# Exploring a nanobody's interface with a bacterial dehydrogenase

The target was a dehydrogenase from Gammaproteobacteria, or possibly one domain of it: MATSYLAHHVALLAQLRAVLADVGAAEQVPSENHALFLDRFDELVAGLPQAPEEYAYLGQDLLSQIFSRYPQIAHRVPRDLLWFFGGDCLHFMPDEELALYQRLDERRHEAESRGEAFDWAQEQRLMALPDDAARH

The starting binder was a nanobody (VHH) of 120 residues: QLQLVESGGGLVQAGGSLRLSCTASGFTFAMGWFRQGPGKEREFVASIRWITGSTYYADSVKGRFTISRDNAKNTLYLQMNSLKSEDTAVYYCAAPLLSLGVGPEDYRYWGKGTRVTVSS

Predicted complex (target, then binder):
Amino acid sequence: MATSYLAHHVALLAQLRAVLADVGAAEQVPSENHALFLDRFDELVAGLPQAPEEYAYLGQDLLSQIFSRYPQIAHRVPRDLLWFFGGDCLHFMPDEELALYQRLDERRHEAESRGEAFDWAQEQRLMALPDDAARH
Amino acid sequence: QLQLVESGGGLVQAGGSLRLSCTASGFTFAMGWFRQGPGKEREFVASIRWITGSTYYADSVKGRFTISRDNAKNTLYLQMNSLKSEDTAVYYCAAPLLSLGVGPEDYRYWGKGTRVTVSS
Repeated sequence: MATSYLAHHVALLAQLRAVLADVGAAEQVPSENHALFLDRFDELVAGLPQAPEEYAYLGQDLLSQIFSRYPQIAHRVPRDLLWFFGGDCLHFMPDEELALYQRLDERRHEAESRGEAFDWAQEQRLMALPDDAARH
Repeated sequence: QLQLVESGGGLVQAGGSLRLSCTASGFTFAMGWFRQGPGKEREFVASIRWITGSTYYADSVKGRFTISRDNAKNTLYLQMNSLKSEDTAVYYCAAPLLSLGVGPEDYRYWGKGTRVTVSS
């Protein structure tokens, strides 16, 4: 089943929130800074579906902060979210990755301009997969 | 808070040429030009995808206008050749806020515009 572009990224954001919760649970002494970060992240998760443009800068800021404050989970930040929010998040993406994402986004634009649905997750997997050489 | 500043507008005779510039204060996915003529609604002119360099043009300007970018200067250009009186408009530079919108009609950052007048 195809998912909307916004709904796809909202789901990824919720999954990342769960990863952040596990970091807090693994620490024996929760910090006020971690609790405040989670409060801000919850604000983002709740607000993004209703008003994505109002939460654009909050999303950019919080995602960027994960790389400095939570390096142990930086590898779990979905690359799709970096592309979705853009801005300073794009500095974490090498040029080859940026080009791949922009080509995928061009395909989305073309499909939606024809009134066609575009399954971002499926198309991304198809674009990133090698040919079937490994199956034969 | 991406800021966009246009320049290069002016008065030009029909058949002439003019080059518009737009400087962006930061990195973006794409940038484009729109225009609004007297008594008309704002319309798309051209856009460029910032990373791939893919370009898109309104039919009314294809073959006469060229969009380009200089990544080092964060600057967008519009070269306008073979100008016609119907090209008279305020030209606006625009860019997206998120990757959410798929095309230029969803751009949310806008410059103040630069006026182009084509005299006959």

The site was mostly helical. It included target P52, E53, A56 and Y57, an aromatic stretch from W83 to F85, and a largely polar helix face bearing Q102, D105, E106, R108 and H109. Residues are numbered sequentially along each chain, with no antibody numbering scheme.

Each trial made one substitution in the working design, meaning the best sequence so far, and was judged against it. All structures and effects on binding came from computational prediction, with nothing measured in a laboratory.

## CDR2 and the helix around target Q102

The first trial made T52N in the binder, and predicted recognition of the target deteriorated sharply. T52, in CDR2, had rested against target Q102 and E106, hydrogen bonding to E106 and, through its backbone, to Q102. With asparagine, the nanobody could not be placed reliably. Asparagine is also polar, so threonine's compact, branched shape may have mattered for positioning its hydroxyl.

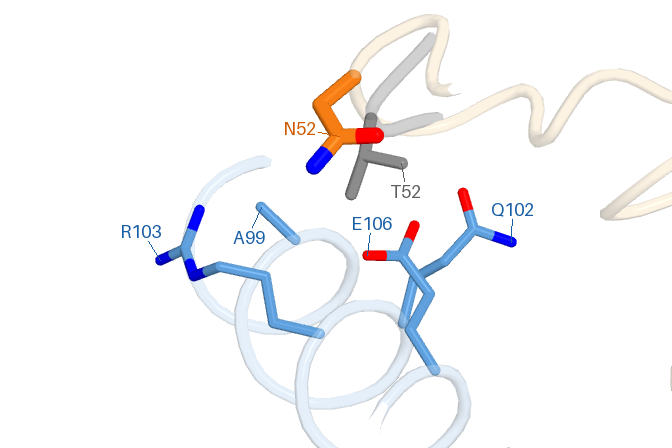
T52N laid onto the earlier pose, with the old side chain in gray, the new one in orange and target A99, Q102, R103 and E106 in blue. Throughout, dashed lines are the polar contacts of just the one model drawn; the description keeps to bonds found in a majority of the models.

When I51L was made next door, the binder was predicted to bind far worse. I51 had nestled among target W83, L98, A99 and Q102, whereas leucine reached only W83 and Q102. The backbone hydrogen bonds from binder positions 29, 51 and 52 to target Q102 disappeared, as did the contact of binder F29 with target L90, although binder L100 gained one with target Y5. Moving a side-chain branch was apparently enough to unseat neighbouring residues.

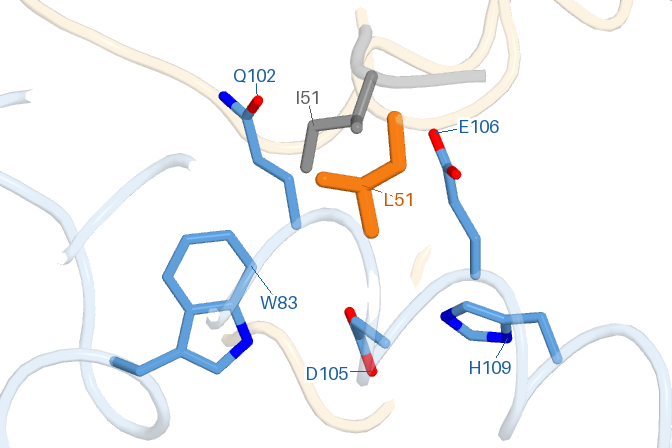
I51L, with the old binder laid onto the new pose beside target W83, Q102, D105, E106 and H109.

## The aromatic patch and its surroundings

For L98Y, in the binder's CDR3, the consequence was a large drop in predicted binding. The leucine had sat in a hydrophobic patch formed by target P52, A56, F84 and F85, and the tyrosine variant had no trustworthy binding mode. A rigid ring with a polar tip was probably a poor match for that space.

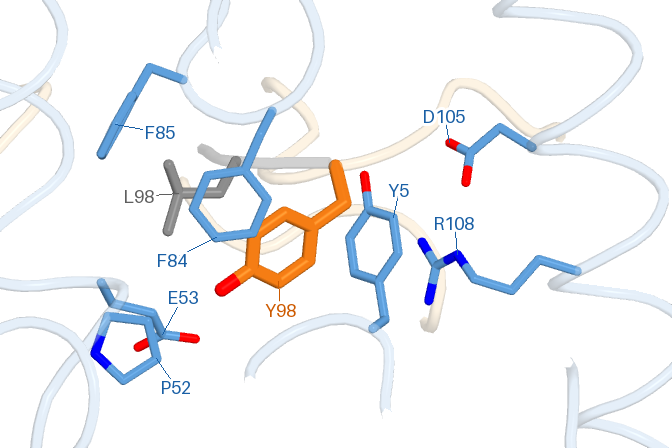
L98Y with target Y5, P52, E53, F84, F85, D105 and R108.

Engineered into the working design, Y56K greatly loosened modelled binding. Binder Y56, at the end of CDR2, had only grazed target E106. Lysine made no lasting contact, even though its charge might have suited the glutamate, and binder T52 lost its packing against E106. These small changes did not explain so large a loss.

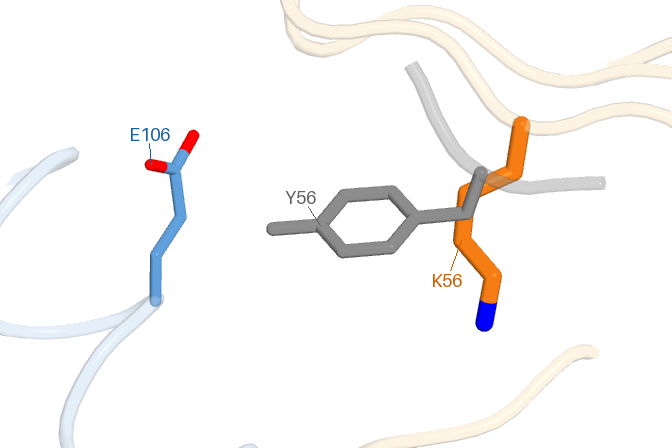
Y56K with target E106.

With S99N in CDR3, predicted recognition fell steeply. Binder S99 had lain against target W83 and F84, hydrogen bonding to their backbone and to target Y5, while its own backbone bonded to target F84 and R108. The asparagine variant gave no dependable complex. Hydrogen bonds to a backbone demand precise spacing, which the longer amide probably could not meet.

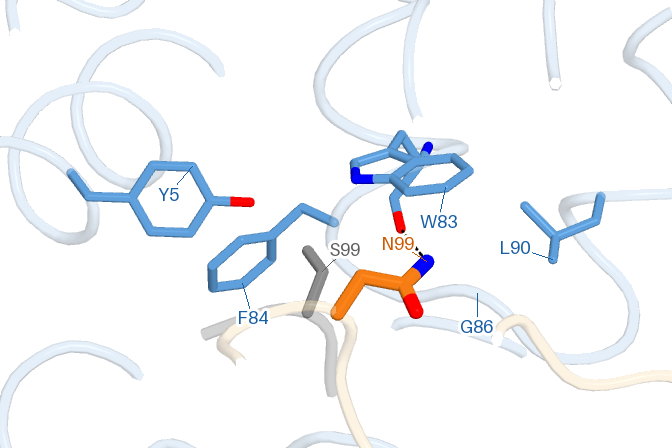
S99N with target Y5, W83, F84, G86 and L90.

When R108E was made near the end of CDR3, the binder was expected to bind much worse. Its R108 had formed a salt bridge with target E53, and after the charge reversal its position on the target became uncertain. Repulsion between neighbouring glutamates was a likely cause.

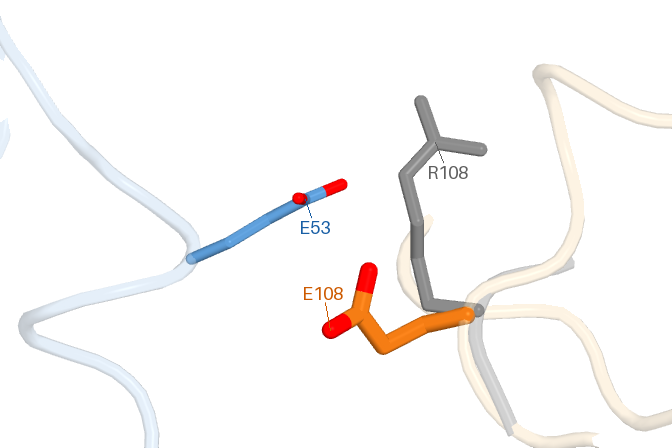
Binder R108E laid onto the earlier pose, with target E53.

The result of F29S, in CDR1, was far weaker predicted binding. Binder F29 had covered target W83, G86 and L90, and its backbone had bonded to target Q102. No convincing arrangement emerged with serine, which could in principle keep that backbone bond but presumably could not replace the ring's broad nonpolar surface.

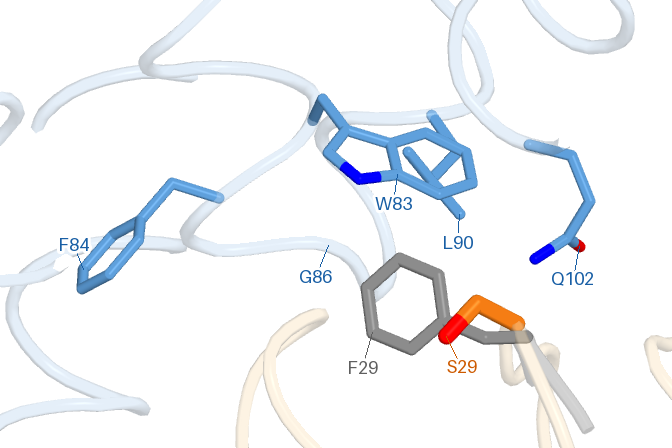
F29S with target W83, F84, G86, L90 and Q102.

Introduced into the working design, L98W severely weakened computed binding. Like tyrosine, tryptophan left the complex poorly defined, where leucine had fitted against target P52, A56, F84 and F85. Together, the two trials suggested that this patch had room for a moderate aliphatic side chain but not for a bulky ring.

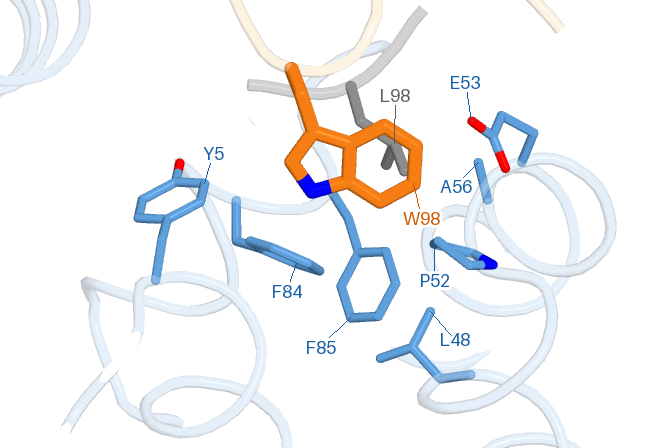
L98W with target Y5, L48, P52, E53, A56, F84 and F85.

## Along the helix from target Q102 to H109

With T52H in CDR2, modelled recognition deteriorated greatly. The threonine's contacts with target Q102 and E106 gave way to a structure too uncertain to interpret. Histidine, like asparagine, can form hydrogen bonds, which strengthened the inference that this position depended on size and shape as well as polarity.

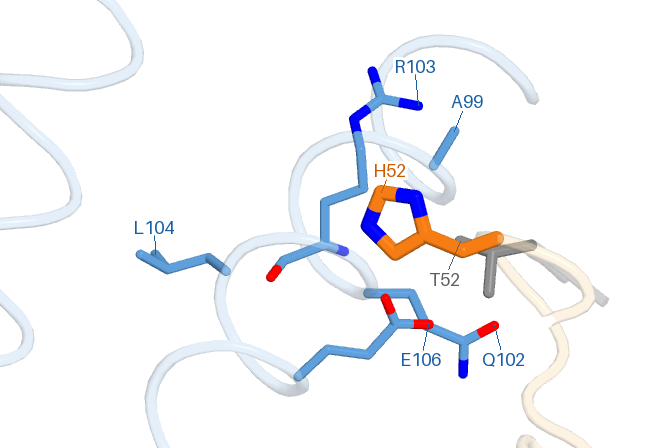
T52H laid onto the earlier pose, with target A99, Q102, R103, L104 and E106.

When V102H was made in CDR3, the binder was predicted to bind better. Valine had simply leaned on target H109. Histidine kept that contact and added hydrogen bonds to target D105 and R108. Elsewhere, binder L98 gained contact with target E53, and the backbone of binder S99 bonded to target Y5.

Histidine's ring can both donate and accept hydrogen bonds, which plausibly suited this charged surface better than a small hydrocarbon did. V102H was carried forward into the working design.

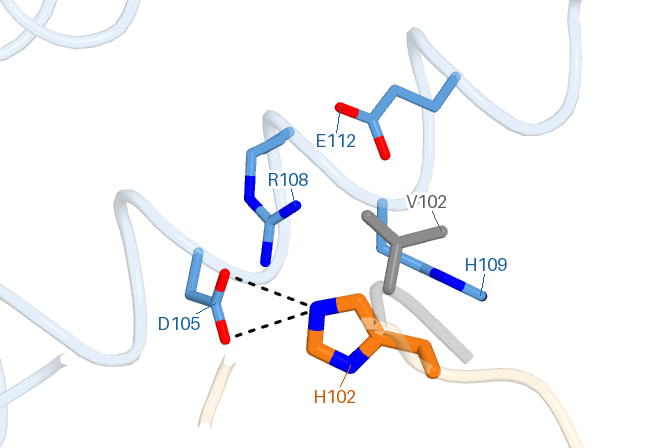
V102H with target D105, R108, H109 and E112.

## The edges near target Y57 and E106

For Y109R, at the end of CDR3, the outcome was improved predicted binding. Binder Y109 had pressed against target Y57 and hydrogen bonded to it, while arginine only brushed it. Target E53 also lost its contact with binder L97 and its salt bridge with binder R108.

These losses did not explain the gain, though extra positive charge in the region of target E53 might have helped. Y109R joined V102H in the working design.

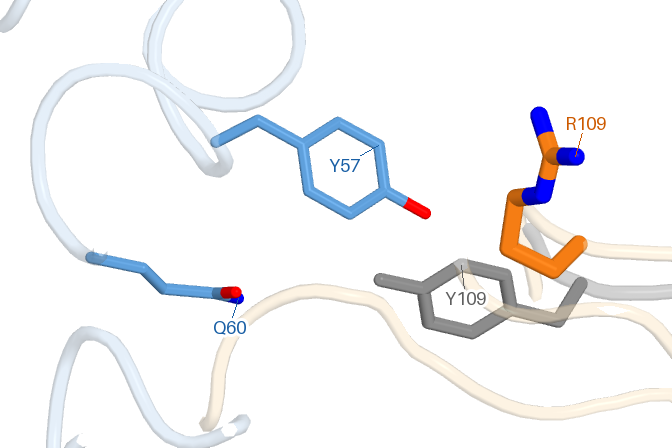
Y109R with target Y57 and Q60.

Built into this updated design, Y56H loosened predicted binding. The binder tyrosine's faint touch on target E106 was lost, and histidine found no stable partner. As with lysine, the contacts offered little explanation. Y56 may have helped support the nanobody's own CDR2 conformation.

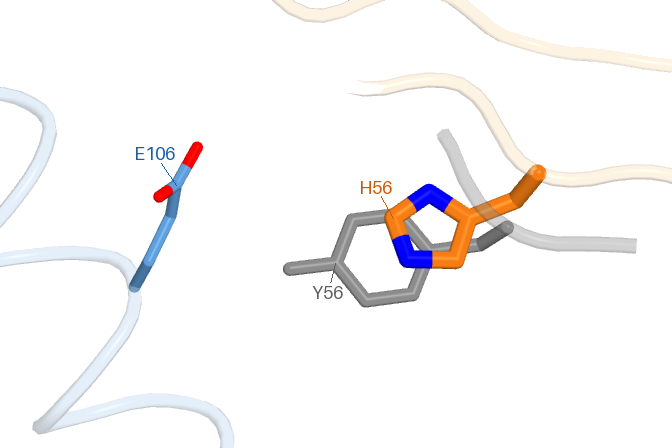
Y56H with target E106.

With R49G in CDR2, computed recognition declined. Binder R49 had stretched across target Q102 and E106, whereas glycine scarcely reached Q102. A new hydrogen bond from binder T52 to target Q102 apparently did not compensate. The cost may have come from lost packing, lost positive charge beside the glutamate, or a more flexible loop.

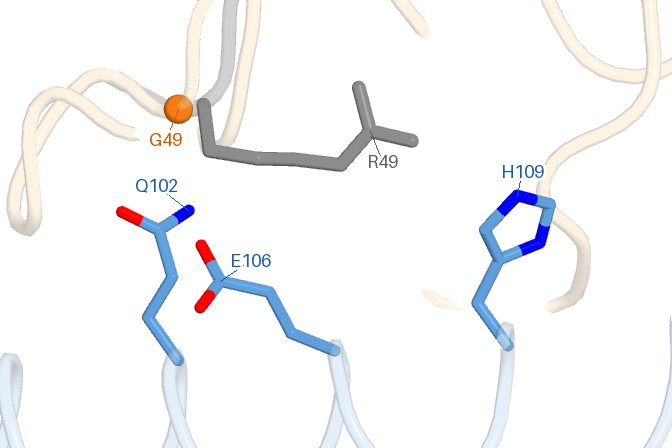
R49G with target Q102, E106 and H109.

When R108Y was made, the binder was predicted to bind far worse. Its R108 had still lain against target E53, even without the salt bridge. Tyrosine met target Y57 instead, and binder L98 also lost touch with E53. Taken with R108E, this suggested that a long, positive side chain suited this acidic spot whether or not a salt bridge formed.

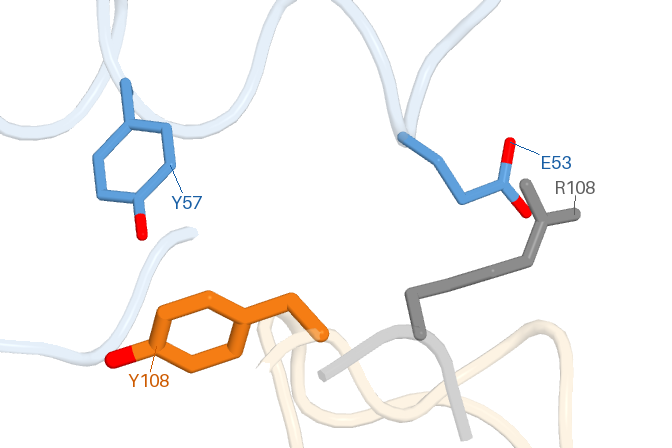
Binder R108Y with target E53 and Y57.

The consequence of R49H was a large loss of predicted binding. Histidine preserved the binder arginine's contacts with target Q102 and E106 and even added hydrogen bonds to both. However, the backbones of binder F29, I51 and T52 all lost their bonds to Q102, as they had with I51L. The new local bonds seemed to come at the expense of a more valuable network, which may be why histidine cost more than glycine.

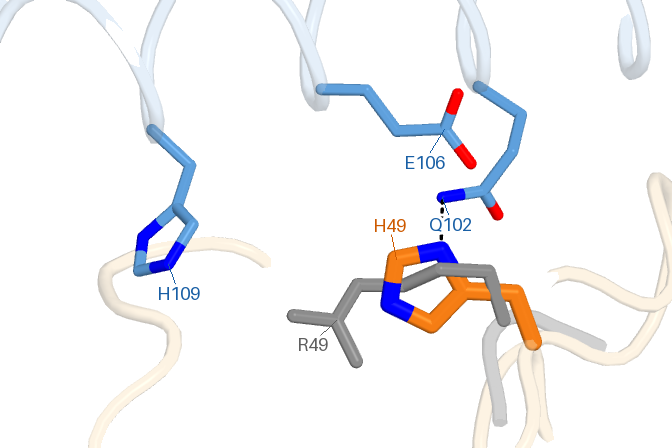
R49H with target Q102, E106 and H109.

## The whole interface

The best design overall carried V102H and Y109R: QLQLVESGGGLVQAGGSLRLSCTASGFTFAMGWFRQGPGKEREFVASIRWITGSTYYADSVKGRFTISRDNAKNTLYLQMNSLKSEDTAVYYCAAPLLSLGHGPEDYRRWGKGTRVTVSS

It was predicted to bind far better than the starting nanobody, and its interface was modelled with confidence.

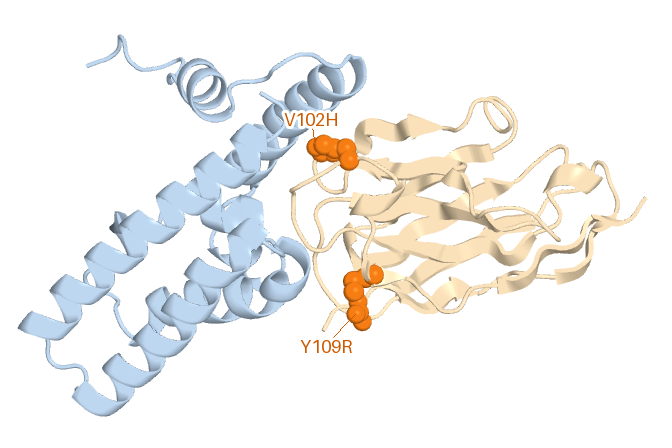
The final complex, with the target in pale blue, the binder in pale orange and the side chains changed by V102H and Y109R as orange spheres.

The predictions favored a closely fitted hydrophobic core. On the binder, that meant an aromatic F29 and a beta-branched I51 against target W83, and a leucine at position 98 against target F84 and F85. They also favored small hydroxyl side chains at binder S99, beside the backbone of target W83 and F84, and at binder T52, beside target E106.

Around that core, the models preferred a hydrogen-bonding histidine at binder position 102, facing target D105 and R108, and arginines at binder positions 49, 108 and 109. Binder Y56 was worth keeping despite its minimal contact.

The changes to avoid in the binder, according to these predictions, were bulky rings at 98, larger polar residues at 52 or 99, a small residue at 29, shifted branching at 51 and negative charge facing target E53. The best design still had such a charge, its D106, which no trial changed. Finally, the predictions favored keeping the binder's backbone hydrogen bonds to target Q102, since new contacts did not rescue either variant that was seen to lose them.